On this surface a few leucines and a tyrosine lie among lysines, an arginine and an aspartate. A binder has to cover the greasy patches without burying charge that finds no partner. The target is a HEAT repeat domain-containing protein from the TACK group, and HEAT repeats are built from paired helices.

Target sequence: MSHVETKIIDEVAKILYENYVKEKSYSIIDRLSRVTNKELAVSALYEALRGIRNEEERAKFKEFIDIITEKLEKNDIYQIKLLALKALSGGG

The binder is a nanobody, numbered here sequentially along its chain rather than by an antibody scheme.

Starting binder sequence: EVQLVESGGGLVQTGGSLRLSCTASGSISSFLAMGWYRQVPGTQYELVAGILSGITELYEDSVKGRFTISRDNAKNTLYLQMNSLKPEDTGMYYCAGRSRKSSKRSWGQGTQVTVSS

A model of the two together, with the target as the first chain:
């Protein structure tokens, strides 16, 4: 199973909520929802990073991308879909 | 604005089952995400299970294999089948969802689930 802790996913989901969902800008969330492998997930996450302007949020989000890149198995995208769900659930 | 109403909570013994329902005042097919959350008073809300884009069922690890989320679009109802219940599952269960056009989530008032030893 994924090495990503729930608290990290919750923090990143809040970042996505604040920068995308709150503004009803759903295209990147839709893209994350459709990924089928780690390479597509990492690509979508880097696209999402481009829209995050706050330096602390960018740093946290980049750390998450690094974790995903290094720790998740090639076909294990469950945590990425969970991230998208949590972002759409209102930043909790 | 779509209203959500939960039902099906109650008192059940460890190992038992309950089925929660969440009925919407409008179409649930318009939701980007719908799910169930739970809370024990004095704690944070915890995602239990959700449906992403009307297709992908996702579960928190603590309920995987025991709980099943489903929906019936004709009845505008989201379900949570809870099997093999444990005392740790005790809490107030809320249905919530987000439509593409809204900046705010729809939330229900909750239904109590109590699992006795």
């Amino acid at each position: 199973m994924s090495h990503v802790e729930t608290k990290i996913i919750d923090e990143v989901a809040k970042i996505l909520y604040e920068n995308y969902v709150k503004e009803k800008s759903y295209s990147i969330i839709d893209r994350l929802s459709r990924v089928t492998n780690k390479e597509l997930a990492v690509s979508a996450l880097y696209e999402a990073l481009r829209g995050i302007r706050n330096e602390e949020e960018r740093a946290k989000f980049k750390e998450f991308i690094d974790i995903i890149t290094e720790k998740l198995e090639k076909n294990d995208i469950y945590q990425i879909k969970l991230l998208a769900l949590k972002a759409l659930s209102g930043g909790g | 604005e779509v209203q959500l109403v939960e039902s099906g909570g109650g008192l059940v013994q460890t190992g038992g089952s309950l089925r929660l329902s969440c009925t919407a005042s409008g179409s649930i097919s318009s939701f980007l995400a719908m799910g169930w959350y739970r809370q024990v008073p004095g704690t944070q809300y915890e995602l239990v299970a959700g449906i992403l884009s009307g297709i992908t069922e996702l579960y928190e690890d603590s309920v995987k294999g025991r709980f099943t989320i489903s929906r019936d679009n004709a009845k505008n109802t989201l379900y949570l089948q809870m099997n093999s219940l444990k005392p740790e599952d005790t809490g107030m269960y809320y249905c919530a969802g987000r439509s593409r056009k809204s900046s705010k989530r729809s939330w229900g008032q909750g239904t109590q689930v109590t699992v006795s030893s």

Every structure here is modelled, and every verdict on binding is a prediction computed from such a model, not a measurement.

In the starting model, binder L52 and L58 (both CDR2) cover target L85 and the carbon chain of K81, while L32 and A33 (CDR1) meet target L88. Charge pairs join binder E60 to target K86 and binder R100 to target D30. This design is the first current lead.

**Candidate 1: I51K with E57R**

Would the I51K, E57R variant be preferred over the current lead for engaging the target? Both swaps sit in CDR2 and bring in positive charge.

Prediction: No, the current lead is expected to bind better, by a plain margin, and it stays. Both positions only graze the target, at L85 and Y78, before and after. Elsewhere, binder E60 loses its salt bridge with target K86, while R105 and W107 gain hydrogen bonds to the backbone of G92. Added positive charge probably suits this lysine-rich surface poorly.

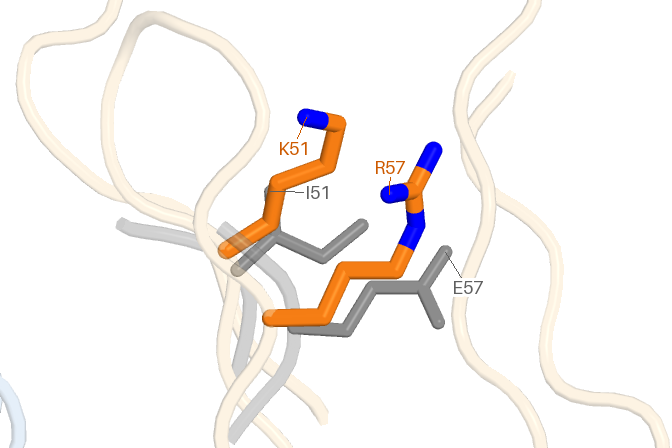
Close-up of I51K and E57R, with the old side chains gray and the new ones orange; target residues would be blue, but none is close enough to be drawn. These views use one predicted model apiece and draw its polar contacts as dashes; only those that persist from model to model count as bonds in the text.

**Candidate 2: L58V with Y59F**

How should the L58V, Y59F variant be labelled: gain, loss or neutral? These CDR2 neighbours become a shorter aliphatic and a tyrosine without its hydroxyl.

Prediction: Loss, a plain one; the lead is unchanged. V58 still reaches target Y78, K81, L82 and L85, and residue 59 keeps its backbone hydrogen bond to Y78. The salt bridges from binder E60 to K86 and from R100 to D30 disappear. The smaller V58 may fill the site less well, but the swaps came together.

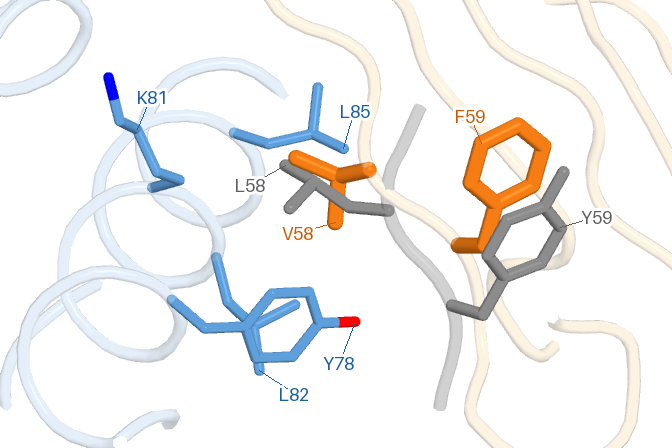
Close-up of L58V and Y59F beside target Y78, K81, L82 and L85.

**Candidate 3: G50Q with S53N**

What is the net effect on binding when the current lead takes G50Q and S53N? Two small CDR2 residues gain larger, polar side chains.

Prediction: A large net loss, so the lead is kept. In the lead, G50 and S53 lightly touch target L85 and S33. The variant's pose is too uncertain to read new contacts from. Extra polar bulk close to L85 is a plausible cause, though neither swap is isolated.

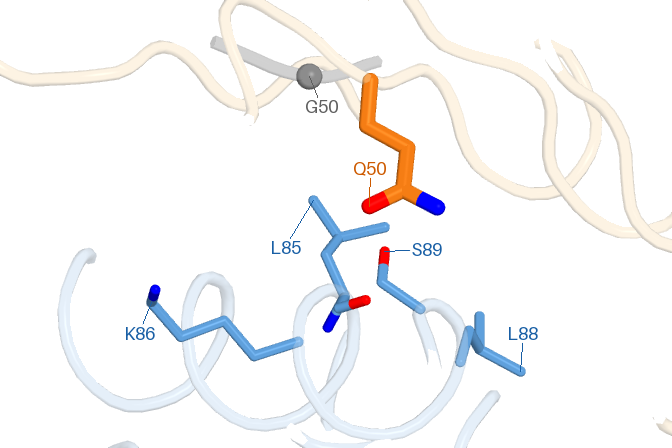
Close-up of G50Q with target L85, K86, L88 and S89.

**Candidate 4: L32V with A33V**

Is the L32V, A33V variant predicted to be the better binder? In CDR1, one side chain shrinks and its neighbour grows.

Prediction: No, plainly worse, and the lead stands. V32 still meets target Y26 and L88, and V33 adds L85 to the L88 contact that A33 had. Binder R98, however, no longer rests on L88. The contacts at the swapped positions do not explain the loss.

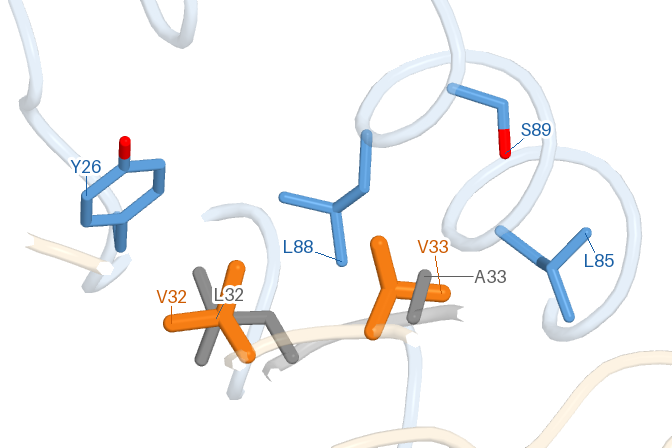
Close-up of L32V and A33V with target Y26, L85, L88 and S89.

**Candidate 5: I51S with R100Y**

Would the I51S, R100Y variant be preferred over the current lead? CDR2 loses a greasy side chain, and CDR3 trades a positive charge for an aromatic ring.

Prediction: No, the current lead is favored by a large margin and is retained. There, R100 lies against target Y26 and forms a salt bridge with D30, while I51 just reaches L85. Tyrosine cannot replace that charge pair, which may matter here. The new pose is unreliable, and I51S could share the blame.

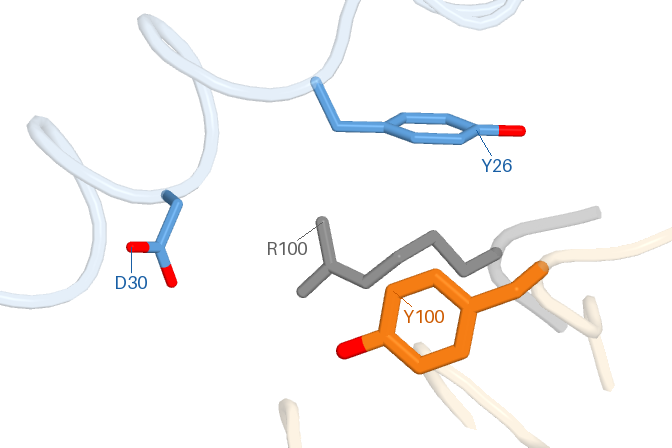
Close-up of R100Y with target Y26 and D30.

**Candidate 6: L52W**

Gain, loss or neutral: which label fits the L52W variant? This single CDR2 swap puts a large aromatic in place of leucine.

Prediction: Loss, and a large one; the lead does not change. L52 touches target S33, K81, A84 and L85. The model places W52 without confidence, so its own contacts are unknown. The likeliest reading is that tryptophan is too big for the space leucine fills.

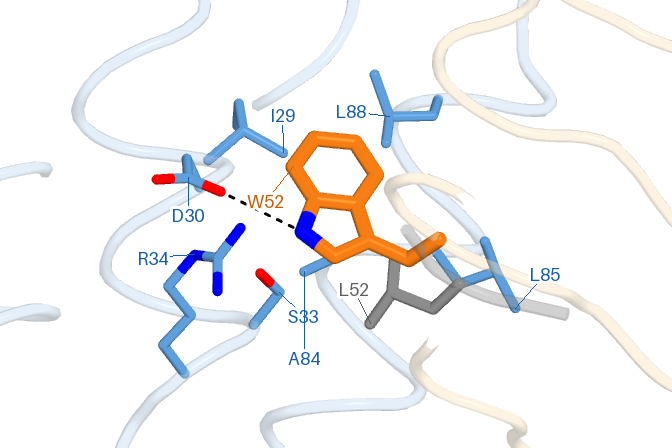
Close-up of L52W with target I29, D30, S33, R34, A84, L85 and L88.

**Candidate 7: L58R**

What happens to binding, on balance, when the current lead is altered to L58R? One greasy CDR2 side chain becomes long and positively charged.

Prediction: A large net loss, and the lead remains. L58 lies over target Y78, K81, L82 and L85. Arginine would bring its charge to two leucines and a lysine of like charge, a probable reason for the drop. No dependable pose shows where it goes instead.

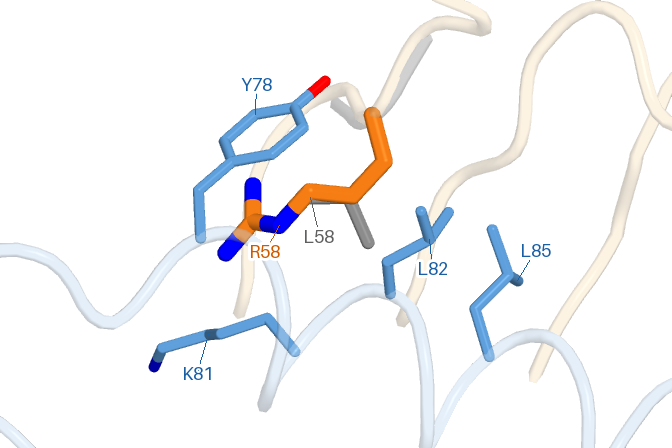
Close-up of L58R, the variant laid onto the earlier design's pose, with target Y78, K81, L82 and L85.

**Candidate 8: L58I with S99Q**

Is the L58I, S99Q variant predicted to be the better binder? CDR2 gets a leucine isomer, and CDR3 a longer polar side chain.

Prediction: No, plainly worse; the lead holds. I58 keeps all four target neighbours, Y78, K81, L82 and L85, and Q99 still only brushes Y26. The losses lie elsewhere: binder Y37 leaves S89, L47 leaves K86, and E60 loses its salt bridge with K86. Isoleucine's different shape may fit less well, but S99Q is not ruled out.

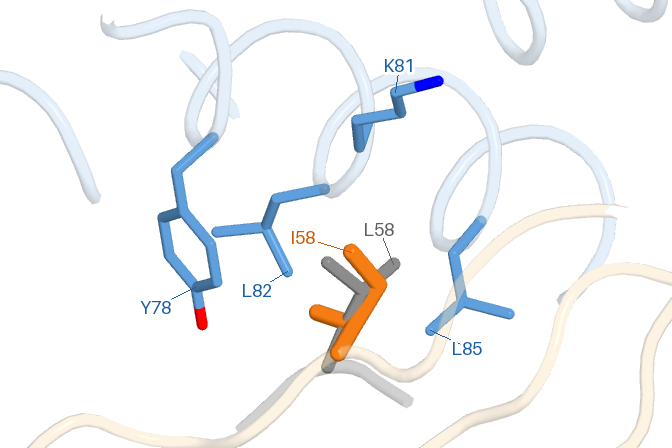
Close-up of L58I with target Y78, K81, L82 and L85.

**Candidate 9: S102T with R105S**

Would the S102T, R105S variant be chosen over the current lead? Both swaps are in CDR3: one adds a methyl group, the other removes a long charged side chain.

Prediction: No, the current lead is strongly preferred and carries on. In it, the S102 backbone hydrogen-bonds to target Y26, and the R105 side chain hydrogen-bonds to the backbone of S89 while lying against that residue. Serine is too short to cover the same surface, a possible cause. The variant yields no trustworthy contacts, and the swaps are not separated.

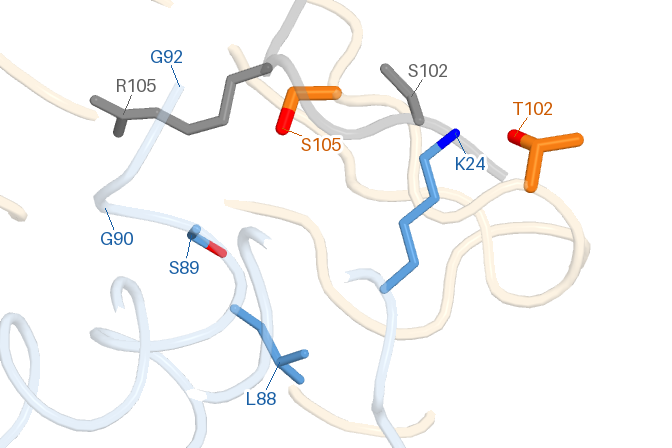
Close-up of R105S and S102T with target K24, L88, S89, G90 and G92.

**Candidate 10: S103Q**

Is S103Q a gain, a loss or neutral for binding? A small CDR3 residue becomes a longer, uncharged polar one.

Prediction: Loss, of plain size, leaving the lead as it was. S103 sits at the fringe of target Y17, K22 and K24; Q103 settles against Y26. In exchange, binder L32 leaves Y26, L52 leaves A84 and R98 leaves V21, while R100 ends up near the like-charged R34. The new contact seems to come at the expense of established ones.

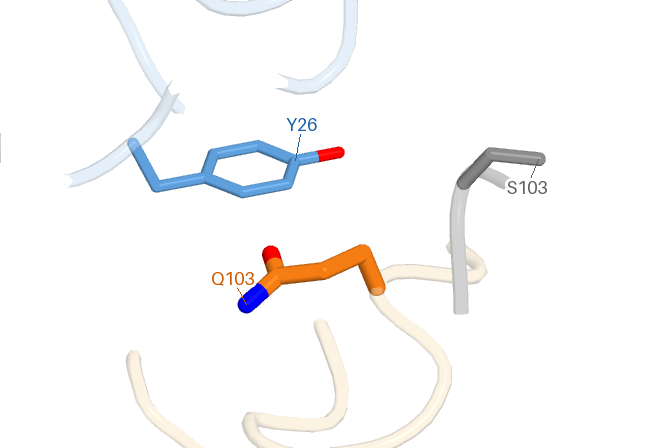
Close-up of S103Q, the old binder laid onto the new pose, with target Y26.

**Candidate 11: G50T with S53T**

What is the net effect of G50T and S53T on the current lead? Both CDR2 positions become threonine.

Prediction: A large net loss; the lead is not replaced. G50 and S53 make only light contact with target L85 and S33, and the altered loop has no pose worth interpreting. Added bulk at these small positions is a reasonable suspicion, but the pair cannot be split.

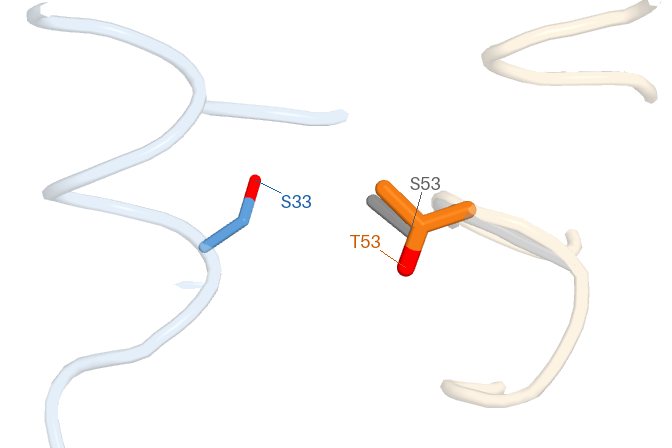
Close-up of S53T, the variant laid onto the earlier design's pose, with target S33.

**Candidate 12: R105L**

Is the R105L variant predicted to be the better binder? This lone CDR3 swap exchanges a charged side chain for a greasy one.

Prediction: Yes, plainly better, and it becomes the current lead. R105 had a side-chain hydrogen bond to the backbone of target S89. L105 gives that up but still covers S89, and binder R98 now also touches Y26. A nonpolar side chain, with no charge to satisfy, probably suits this spot beside L88.

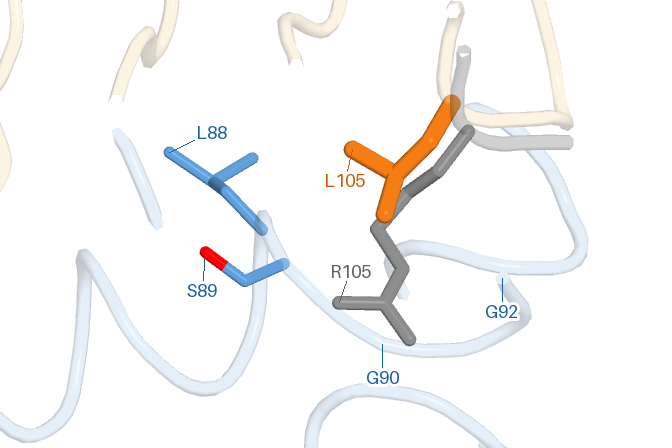
Close-up of R105L with target L88, S89, G90 and G92.

**Candidate 13: L32I with M34I**

Would the L32I, M34I variant be preferred over the current lead, which now carries L105? Both CDR1 swaps keep the side chains greasy.

Prediction: Yes, it is expected to bind better, by a plain margin, and it takes over as lead. I32 keeps target Y26 and L88, while residue 34 has no lasting target contact before or after. Elsewhere, binder E60 hydrogen-bonds to T6, R100 meets Y26, and the K101 backbone hydrogen-bonds to K24. Residue 34 could act only indirectly, perhaps by supporting the loop; the two swaps are not separated.

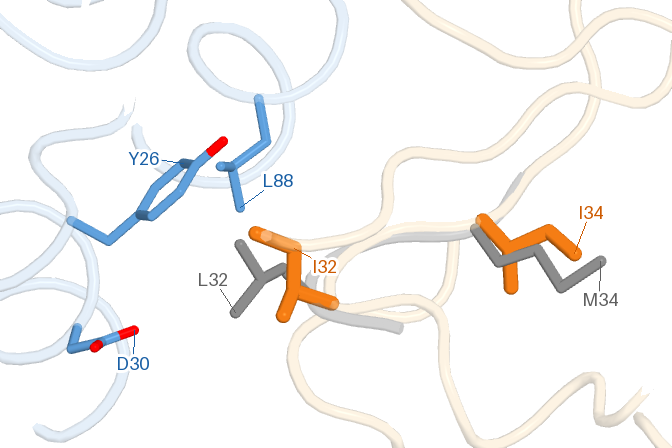
Close-up of L32I and M34I with target Y26, D30 and L88.

**Candidate 14: T56D with Y59Q**

Label the T56D, Y59Q variant: gain, loss or neutral? CDR2 acquires an acid and loses an aromatic ring.

Prediction: Gain, a plain one, and this is the new current lead. The binder shifts on the target. I32 moves from Y26 and L88 to D30 and R34, A33 leaves L88, and the Y37 side chain hydrogen-bonds to the backbone of L85. Q59 keeps the backbone bond to Y78, which needs no particular side chain. D56 has no steady contact, though its negative charge may suit the lysine-rich surroundings.

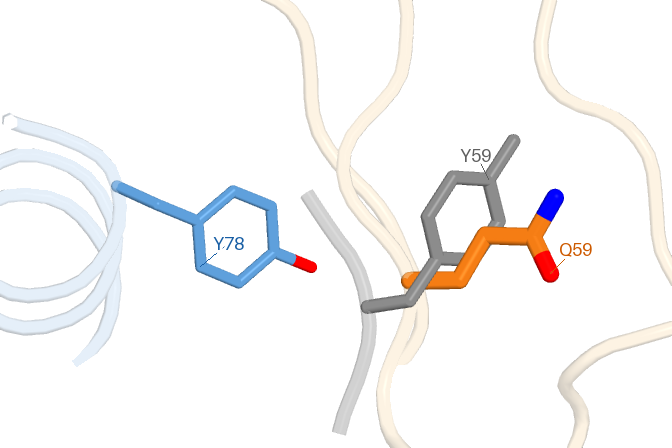
Close-up of Y59Q with target Y78.

**Candidate 15: I32V with L58G**

What is the net effect on binding when I32V and L58G enter the current lead? CDR1 loses a little greasy bulk, and CDR2 loses a whole side chain.

Prediction: A large net loss; the lead stays. I32 touches target D30, S33 and R34, and L58 covers Y78, K81, L82 and L85. Glycine has no side chain to cover those four, the likelier cause, though I32V is not excluded. The resulting pose is too doubtful to describe.

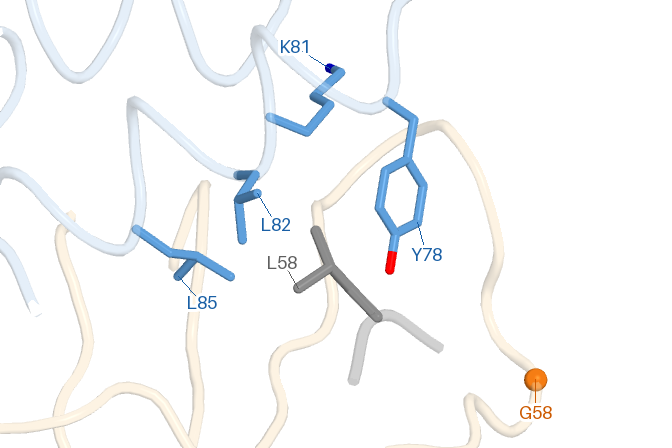
Close-up of L58G, the variant laid onto the earlier design's pose, with target Y78, K81, L82 and L85.

**Candidate 16: G50E with Q59K**

Is the G50E, Q59K variant predicted to be the better binder? CDR2 gains one negative and one positive charge.

Prediction: No, much worse, so the lead is kept. G50 skims target L85, and the Q59 backbone hydrogen-bonds to Y78. A bulky charge beside L85 is a plausible problem, as is another lysine near a lysine-rich surface. With no firm pose, the two cannot be told apart.

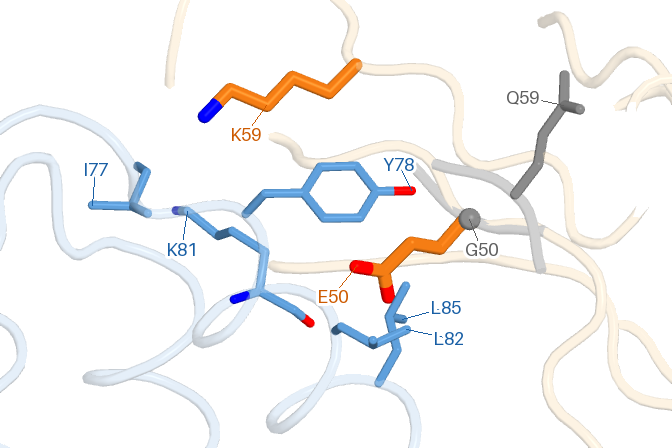
Close-up of G50E and Q59K, the variant laid onto the earlier design's pose, with target I77, Y78, K81, L82 and L85.

**Candidate 17: L58D with K104A**

Would the L58D, K104A variant be preferred over the current lead? CDR2 swaps grease for negative charge, and CDR3 drops a positive one.

Prediction: No, the current lead is far better and remains. D58 loses every steady contact that L58 had, and A104 loses a faint touch on target Y26. The binder shifts: I32 returns to Y26 and L88, and Y37 gives up its hydrogen bond to L85. An acid is a poor match for the leucines at this site, a likely contributor.

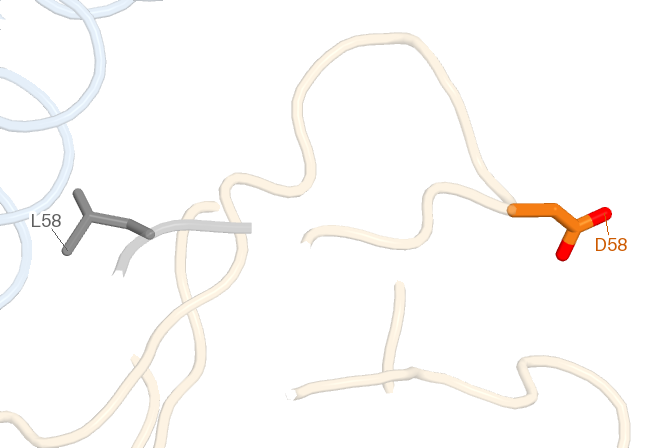
Close-up of L58D, the old binder laid onto the new pose, with no target residue close enough to be drawn.

**Candidate 18: L58R with L105P**

How does the L58R, L105P variant rate: gain, loss or neutral? CDR2 takes on a positive charge, and CDR3 a rigid proline.

Prediction: Loss, a large one, and the lead is unchanged. L58 covers target Y78, K81, L82 and L85, while L105 meets Y26 and L88. Charge among those leucines probably hurts, as L58R alone suggested. The share due to proline is unknown, since the model settles on no clear pose.

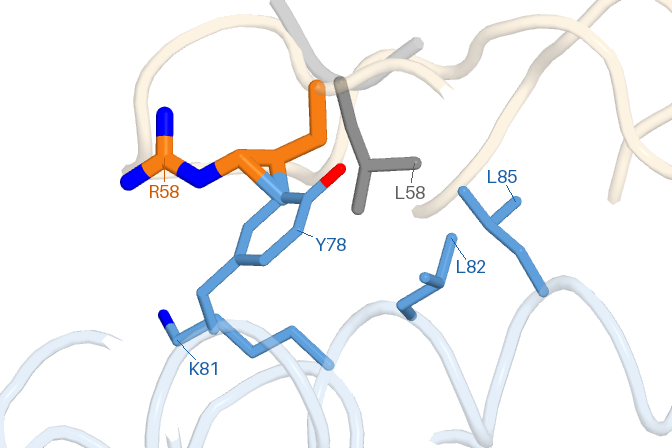
Close-up of L58R with target Y78, K81, L82 and L85.

**What this target wants from a binder**

The overall best is the lead from candidate 14, which carries L32I, M34I, T56D, Y59Q and R105L. It is predicted to be far better than the starting design.

Final binder sequence: EVQLVESGGGLVQTGGSLRLSCTASGSISSFIAIGWYRQVPGTQYELVAGILSGIDELQEDSVKGRFTISRDNAKNTLYLQMNSLKPEDTGMYYCAGRSRKSSKLSWGQGTQVTVSS

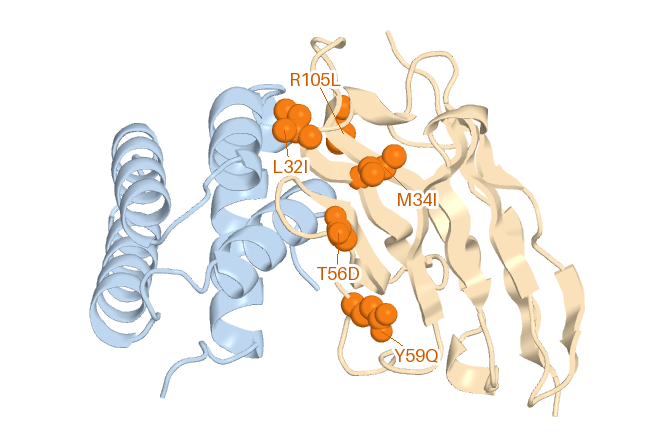
The whole final complex, target pale blue and binder pale orange, with the side chains that differ from the start as orange spheres.

The predictions favor a greasy CDR2 core. Position 58 wants leucine, over target Y78, K81, L82 and L85: arginine alone brings a large loss, and every other replacement tried there also loses, though in company. Position 52 also favors leucine, against S33, K81 and L85, and tryptophan looks too large.

At position 105, leucine beats arginine on its own, while serine and proline fail only in pairs. Position 32 takes isoleucine in the best design; both valine variants lose, each alongside another swap.

Glycine at 50 looks worth keeping, since glutamine, threonine and glutamate all accompany large losses, but none was tried alone. Position 59 tolerates glutamine, probably because its backbone makes the bond to Y78.

Charge pays where it finds a partner: in the final model, binder E60 pairs with target K86 and R98 with D30. What to avoid is charge over the leucines, and extra bulk where the fit already looks close.